Q: A cysteine sits among tyrosines on one face of this target, a RusA family crossover junction endodeoxyribonuclease from Bacillota. The binder is a nanobody, numbered sequentially rather than by an antibody scheme.

Target: MTSFTVHGEPQGKARPRAVRQSGAMHIYTPQKTKDYEREIAMAYKTQCSGMFSGAVSVTICAYFKIPKSASRKRVLEMIEDEIKPTKKPDADNIAKAVCDALNGIAYKDDSCVVQLNVEKFYAKEPYIRVYISEA

Starting nanobody: QVQLQESGGGLVQAGGSLRLSCAASGRDITINAVGWYRQAPGKERELVATIFNLGNTAYADSVRGRFTIARDNAKNTVYLQMNSLNPEDTAVYYCNASDPLGDAKDGDGYWGQGTQVTVSS

Structure prediction before any mutation:
């Protein structure tokens, strides 16, 4: 069982874009998503060791930045998890970015992920924390 | 600011049981993930159990079926029930809580000072 942290606002996997080139359809991932996936991979490599060989459970705790415009009362409610983030990126897109980034790094293939949980929170400084365990 | 205090460690014979407590002060400990880590002499600190905000749990294979993590919101405390202890469970046990205030630069959250568990053969 291991965990690691990626600093910054939580990001989700952007939908692949289809472009027509020379009469054929090409599918590609936008550069911003590729950069975030590289950051996730590097965080795993620096904070964790090895690769899981079997089925895994993944839990992602995503911490969104508390808006600077929030009142003192609202800041306290957000820190105490009385107010939850209901904004993009969606929980499933966050999970997709994380699971794809860890392919061939934390596990051979994200088909090894047999349980997946995402929780969204507010924090004064944004980050995600990822937990991986043998299932 | 959150401060964590572990308790319940000690000396126990192999096959015995201990219950560790992680009590938080300054704020409700239940707002994020709470984990138990252990560090044996000469070894790296390892995560052994986690309880998440919605109550689901995860365990390292080395403790699965023997250790149980639980939350008591009324007492603002997280427990680690350790059964069927063996000498390889000997370590300093630390609790960790996620930090919504953002003070932890590594994203590791708040740590307690640790409690020693010693399992004799």
């Amino acid at each position: 069982m291991t965990s690691f942290t990626v600093h910054g606002e939580p990001q989700g996997k952007a939908r692949p874009r289809a472009v027509r080139q020379s009469g054929a359809m090409h599918i590609y991932t936008p550069q911003k998503t590729k950069d975030y996936e590289r950051e996730i991979a590097m965080a795993y490599k620096t904070q964790c060791s090895g690769m899981f060989s079997g089925a895994v459970s993944v839990t992602i705790c995503a911490y969104f930045k508390i808006p600077k415009s929030a009142s003192r009362k609202r800041v306290l409610e957000m820190i105490e998890d009385e107010i939850k983030p209901t904004k993009k990126p969606d929980a499933d897109n966050i999970a997709k970015a994380v699971c794809d980034a860890l392919n061939g790094i934390a596990y051979k293939d994200d088909s090894c992920v047999v349980q997946l949980n995402v929780e969204k929170f507010y924090a004064k400084e944004p980050y995600i924390r990822v937990y991986i365990s043998e299932a | 600011q959150v401060q964590l205090q572990e308790s319940g460690g000690g000396l126990v014979q192999a096959g015995g049981s201990l219950r560790l407590s992680c009590a938080a002060s300054g704020r409700d400990i239940t707002i994020n993930a709470v984990g138990w880590y252990r560090q044996a002499p000469g070894k790296e600190r390892e995560l052994v159990a986690t309880i998440f905000n919605l109550g689901n749990t995860a365990y390292a294979d080395s403790v699965r079926g023997r250790f149980t993590i639980a939350r008591d919101n009324a007492k603002n405390t997280v427990y680690l029930q350790m059964n069927s202890l063996n000498p390889e469970d000997t370590a300093v046990y630390y609790c960790n809580a996620s930090d919504p205030l953002g003070d932890a630069k590594d994203g590791d959250g708040y740590w307690g000072q640790g409690t020693q568990v010693t399992v004799s053969s």

How do they meet?

A: That cysteine, Cys61, lies on the target's strands along with Tyr63, Arg129 and Tyr131. The nanobody covers this surface with its CDR loops and part of its framework. All structures and outcomes here are computed predictions, and none is confirmed by experiment.

Q: What does P100Q do in the binder's CDR3?

A: It ranks far worse than the start. Pro100 rests against target Ile79 and makes a backbone hydrogen bond with Lys124, while the glutamine variant has no reliable placement. Proline's rigid ring may hold the loop in shape.

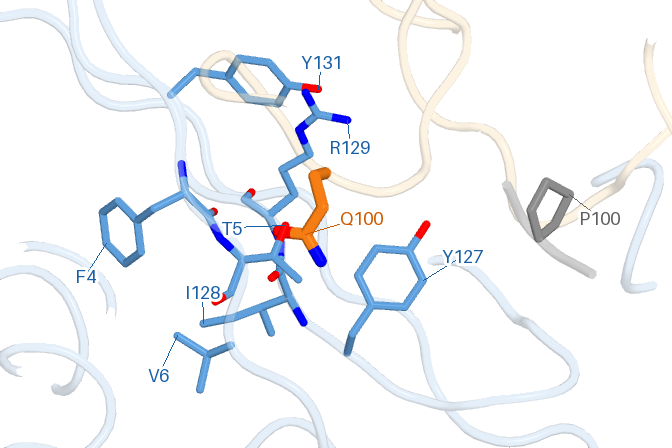
P100Q overlaid on the earlier pose near target Tyr127 and Arg129, with the old side chain gray, the new one orange and target residues blue. These views use one predicted model apiece and draw its polar contacts as dashes; the description keeps to bonds found in a majority of the models.

Q: And N32M, in CDR1?

A: It is predicted to bind much more weakly. Binder Asn32 hydrogen-bonds to target Tyr63, which methionine is poorly equipped to do, and the variant's position is uncertain.

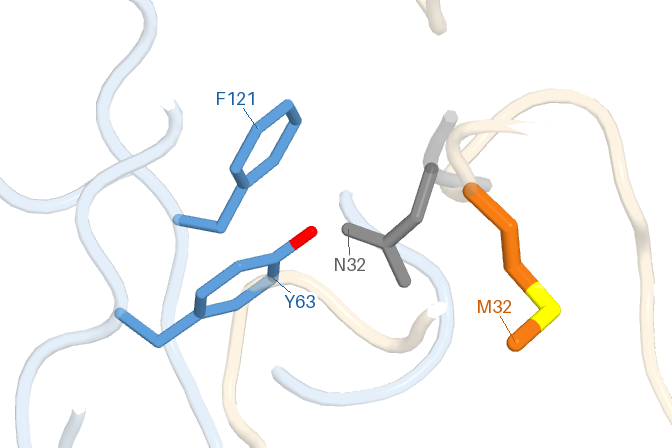
N32M superimposed on the earlier pose, beside target Tyr63 and Phe121.

Q: How does G102D fare in CDR3?

A: It comes out far behind in the prediction. Binder Gly102 only grazes target Glu125. Aspartate might repel that carboxylate or strain the loop, but there is no dependable structure to check.

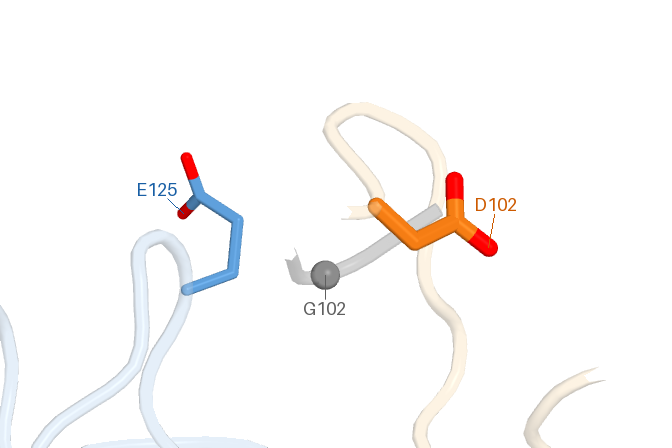
G102D beside target Glu125.

Q: What about N32W?

A: This ranks far lower, with no trustworthy pose. Since methionine and tryptophan both lose, the spot beside target Tyr63 probably suits a small polar side chain.

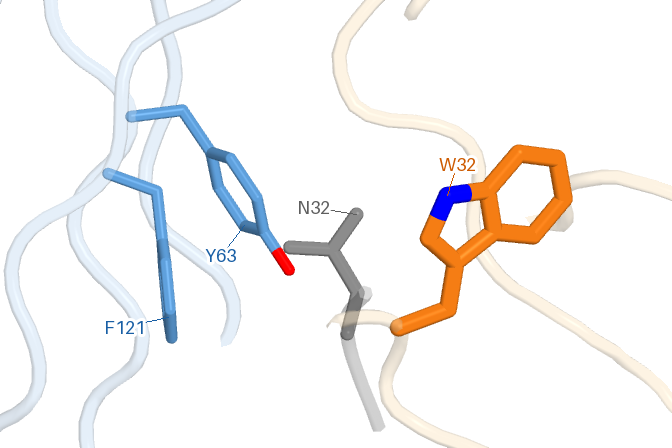
N32W with target Tyr63 and Phe121.

Q: And P100M?

A: It is expected to reduce affinity sharply. The complex becomes uncertain, as with glutamine. Methionine keeps a nonpolar character for target Ile79, so proline's backbone constraint seems the likelier loss.

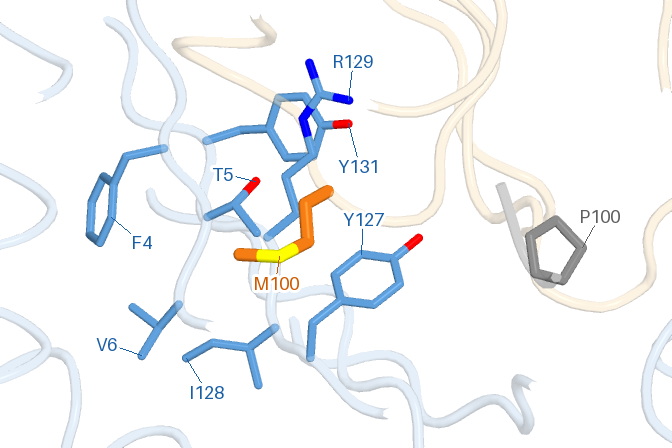
P100M laid onto the earlier pose, near target Tyr127 and Arg129.

Q: What happens with N53F, in CDR2?

A: It ranks much worse. Binder Asn53 hydrogen-bonds to target Asp81 and leans on Phe121. A phenyl ring cannot supply that bond and may be too large, though the variant cannot be placed with confidence.

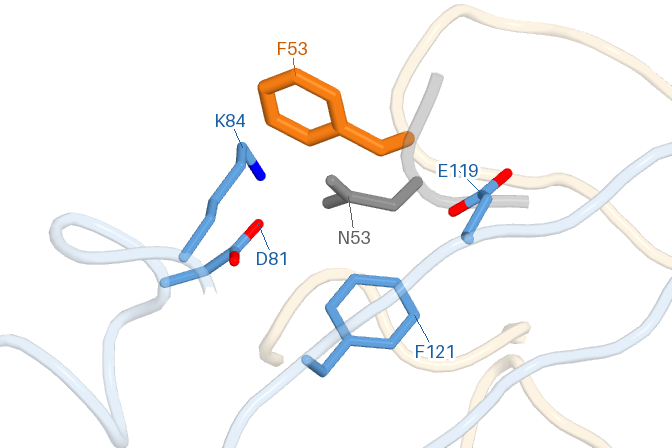
N53F overlaid on the earlier pose, near target Asp81 and Phe121.

Q: And R27N, in CDR1?

A: It ranks about level and is not kept. Neither side chain touches the target consistently, so the lost charge appears to matter little.

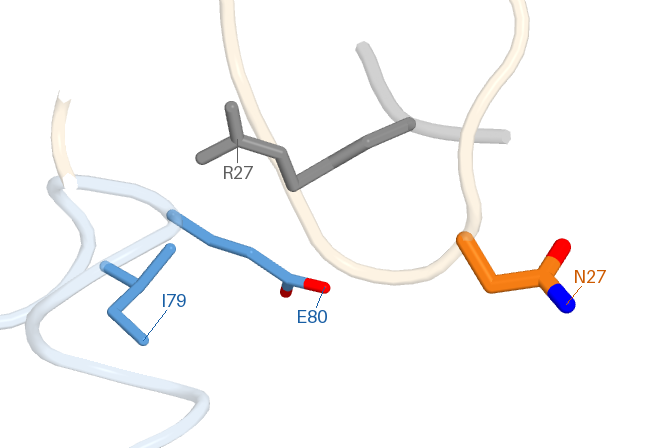
R27N with target Ile79 and Glu80.

Q: How about G107N, in CDR3?

A: The ranking hardly moves, so glycine stays. Its backbone hydrogen bond to target Thr5 gives way to a bond with His7 and packing against His7 and Tyr127, while binder Leu101 leaves target Lys124. Gains and losses may cancel.

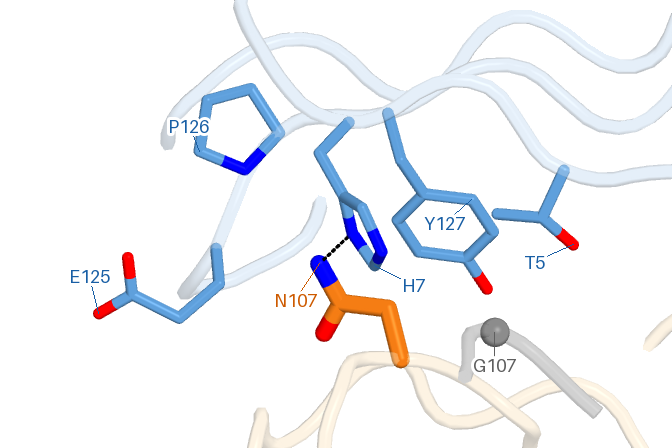
G107N among target Thr5, His7 and Tyr127.

Q: What does F52L do in CDR2?

A: It is predicted to bind far more weakly. Binder Phe52 spans target Thr59, Cys61 and Tyr131. Leucine yields no convincing arrangement, suggesting that this patch needs a broad, flat ring as well as hydrophobicity.

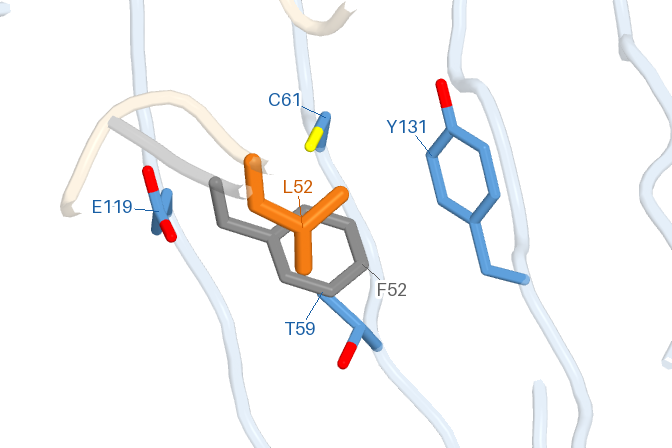
F52L facing target Thr59, Cys61 and Tyr131.

Q: And A33M, in CDR1?

A: It ranks lower. The methyl of binder Ala33 sits against target Tyr131. Methionine may crowd that space, though its pose is too uncertain to tell.

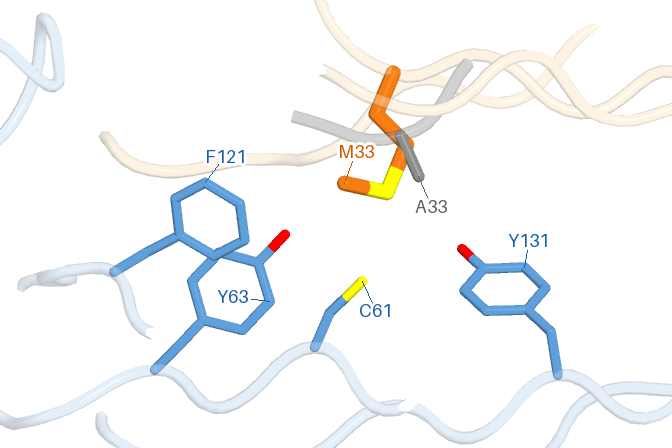
A33M near target Cys61, Tyr63 and Tyr131.

Q: What about L54R, in CDR2?

A: It comes out behind in the prediction. Binder Leu54 lies against target Glu119. Arginine could in principle pair with that acid, yet no reliable complex emerges, so a nearby opposite charge is no guarantee.

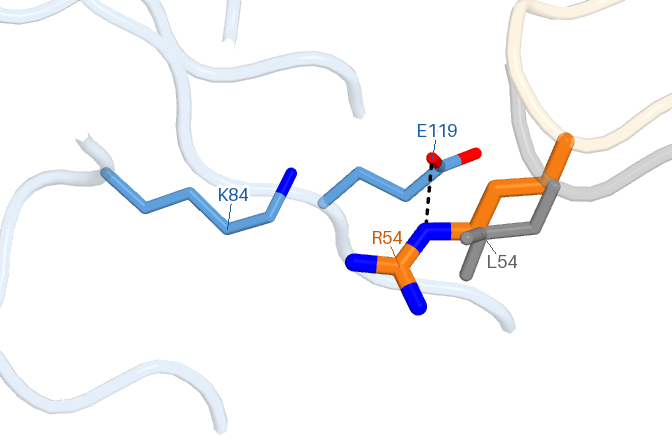
L54R with target Lys84 and Glu119.

Q: And G109E, in CDR3?

A: This trial ranks far worse. Binder Gly109 just brushes target Arg129, and glutamate leaves the docking unresolved despite its complementary charge. Glycine's small size or flexibility may be needed.

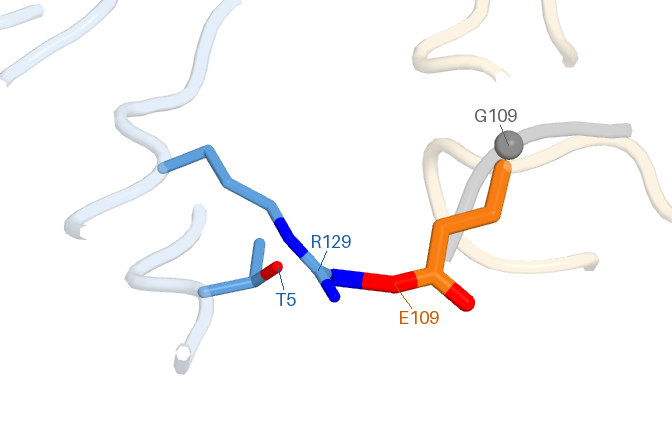
G109E near target Thr5 and Arg129.

Q: How does D99F do in the same loop?

A: It ranks about the same and is set aside. The backbone hydrogen bond to target Tyr127 fades to a glancing touch. Binder Arg27 gains a salt bridge to target Glu80, perhaps offsetting this and the lost contacts of binder Phe52 and Ser98 with target Cys61 and Tyr63, respectively.

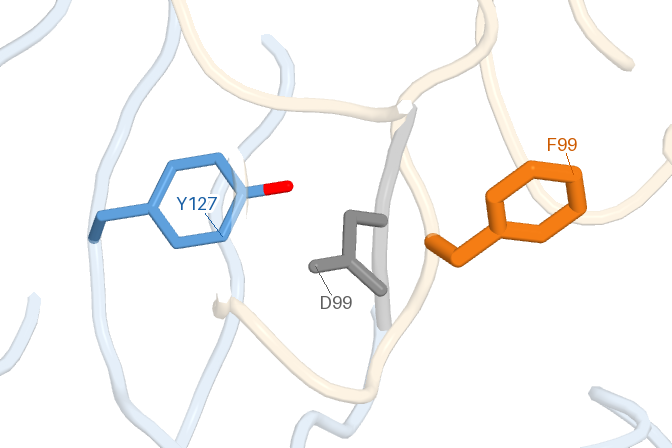
D99F beside target Tyr127.

Q: What about N56R, in CDR2?

A: It ranks better than the start and becomes the best design so far. Asparagine only skims target Thr59, Asn117 and Glu119, whereas arginine hydrogen-bonds to Thr59 and lies along Asn117. Its longer reach seems to outweigh lost packing between binder Phe52 and target Cys61, and between binder Leu101 and target Lys124.

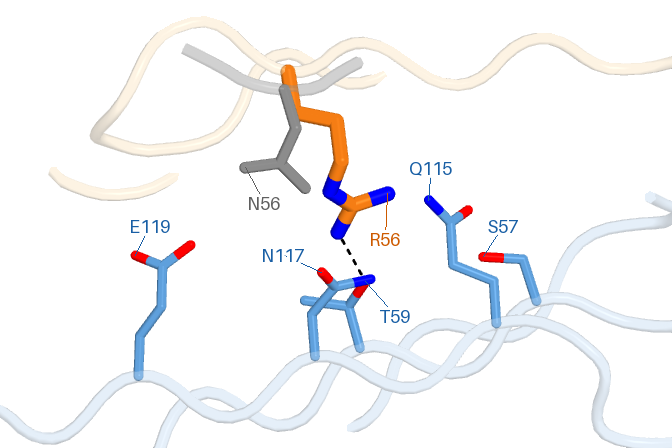
N56R with target Thr59, Asn117 and Glu119.

Q: With Arg56 carried forward, what does G102R do?

A: It falls far behind the best design so far in the prediction. Glycine's light touch on target Glu125 gives way to an uncertain pose. Both charges lose here, which points to size or backbone freedom as the constraint.

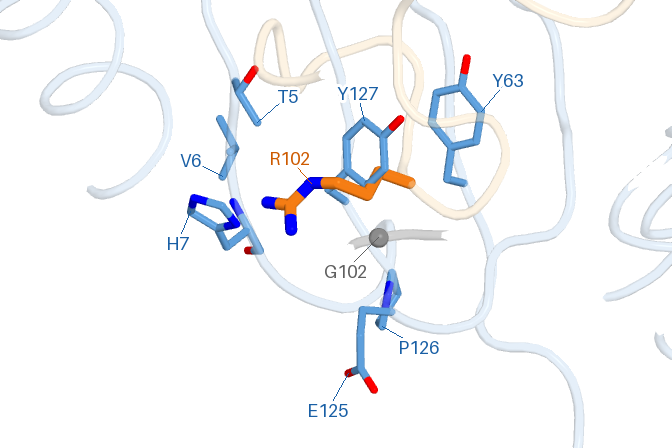
G102R superimposed on the earlier pose, near target His7, Glu125 and Tyr127.

Q: And S98L, in CDR3?

A: This replacement is expected to enhance affinity, and it is kept. Serine touches and hydrogen-bonds to target Tyr63. Leucine gives up the bond but nestles against Cys61, Tyr63 and Arg129, probably filling a largely nonpolar patch more completely. Binder Ile31 also comes to rest on target Glu80.

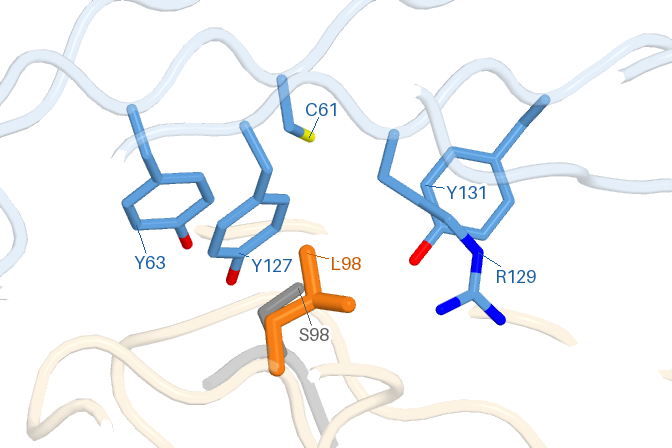
S98L among target Cys61, Tyr63 and Arg129.

Q: On top of Arg56 and Leu98, how does D28T fare in CDR1?

A: Its rank is essentially unchanged, so aspartate stays. Binder Asp28 has no lasting contact and threonine scarcely reaches target Glu80, which suggests a peripheral position.

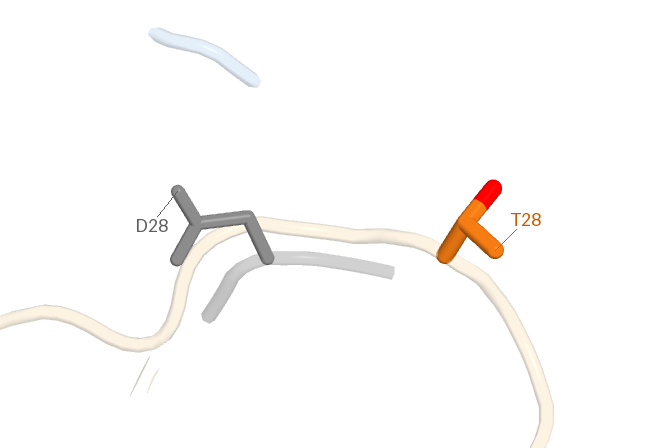
D28T with the old binder laid onto the new pose and no target residue close enough to draw.

Q: What about L101Y, in CDR3?

A: It is predicted to bind more tightly than the best design so far, and it is kept. Both side chains lie against target Ile79, and binder Asn32 now adds packing on target Tyr63. The ring may cover Ile79 better or settle the loops, but the contacts do not clearly explain the gain.

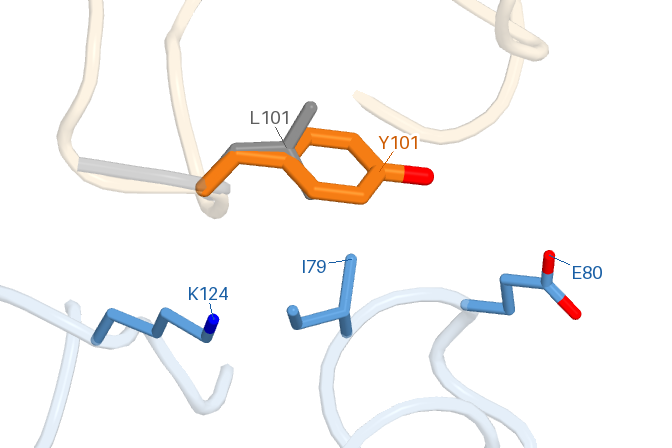
L101Y near target Ile79, Glu80 and Lys124.

Q: Which design is best overall?

A: The one carrying N56R/S98L/L101Y, which ranks far higher than the start.

Its sequence: QVQLQESGGGLVQAGGSLRLSCAASGRDITINAVGWYRQAPGKERELVATIFNLGRTAYADSVRGRFTIARDNAKNTVYLQMNSLNPEDTAVYYCNALDPYGDAKDGDGYWGQGTQVTVSS

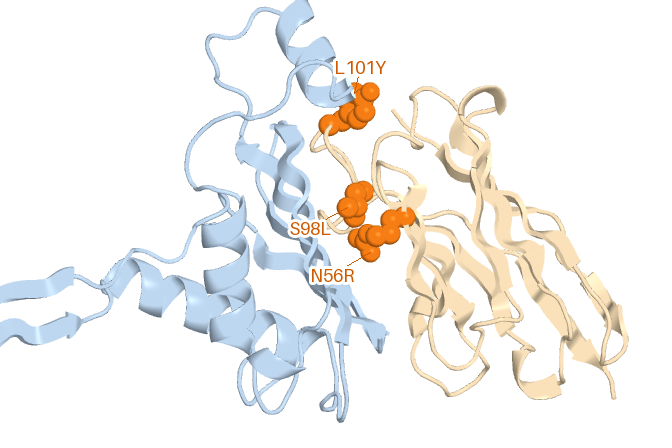
The whole final complex, with the target pale blue, the binder pale orange and the N56R/S98L/L101Y side chains as orange spheres.

Q: So what does this target want from a binder?

A: The predictions favor close nonpolar packing over target Cys61, Tyr63 and Tyr131, supplied by the binder's aromatic Phe52, aliphatic Leu98 and small Ala33. Phe52 touches Cys61 again in the final model. At the target's helical Ile79, they favor a rigid Pro100 followed by an aromatic Tyr101.

Polar contacts surround that core. The binder's compact Asn32 bonds to target Tyr63, its long Arg56 reaches target Thr59, and its Tyr37 and Asp108 hold target Arg129 through a hydrogen bond and a salt bridge.

On the binder, the predictions argue against bulky replacements for Asn32, Ala33 or Asn53, against giving up the rings of Phe52 or Pro100, and against arginine at 54, either charge at 102 or glutamate at 109, even where an opposite charge lies close by on the target.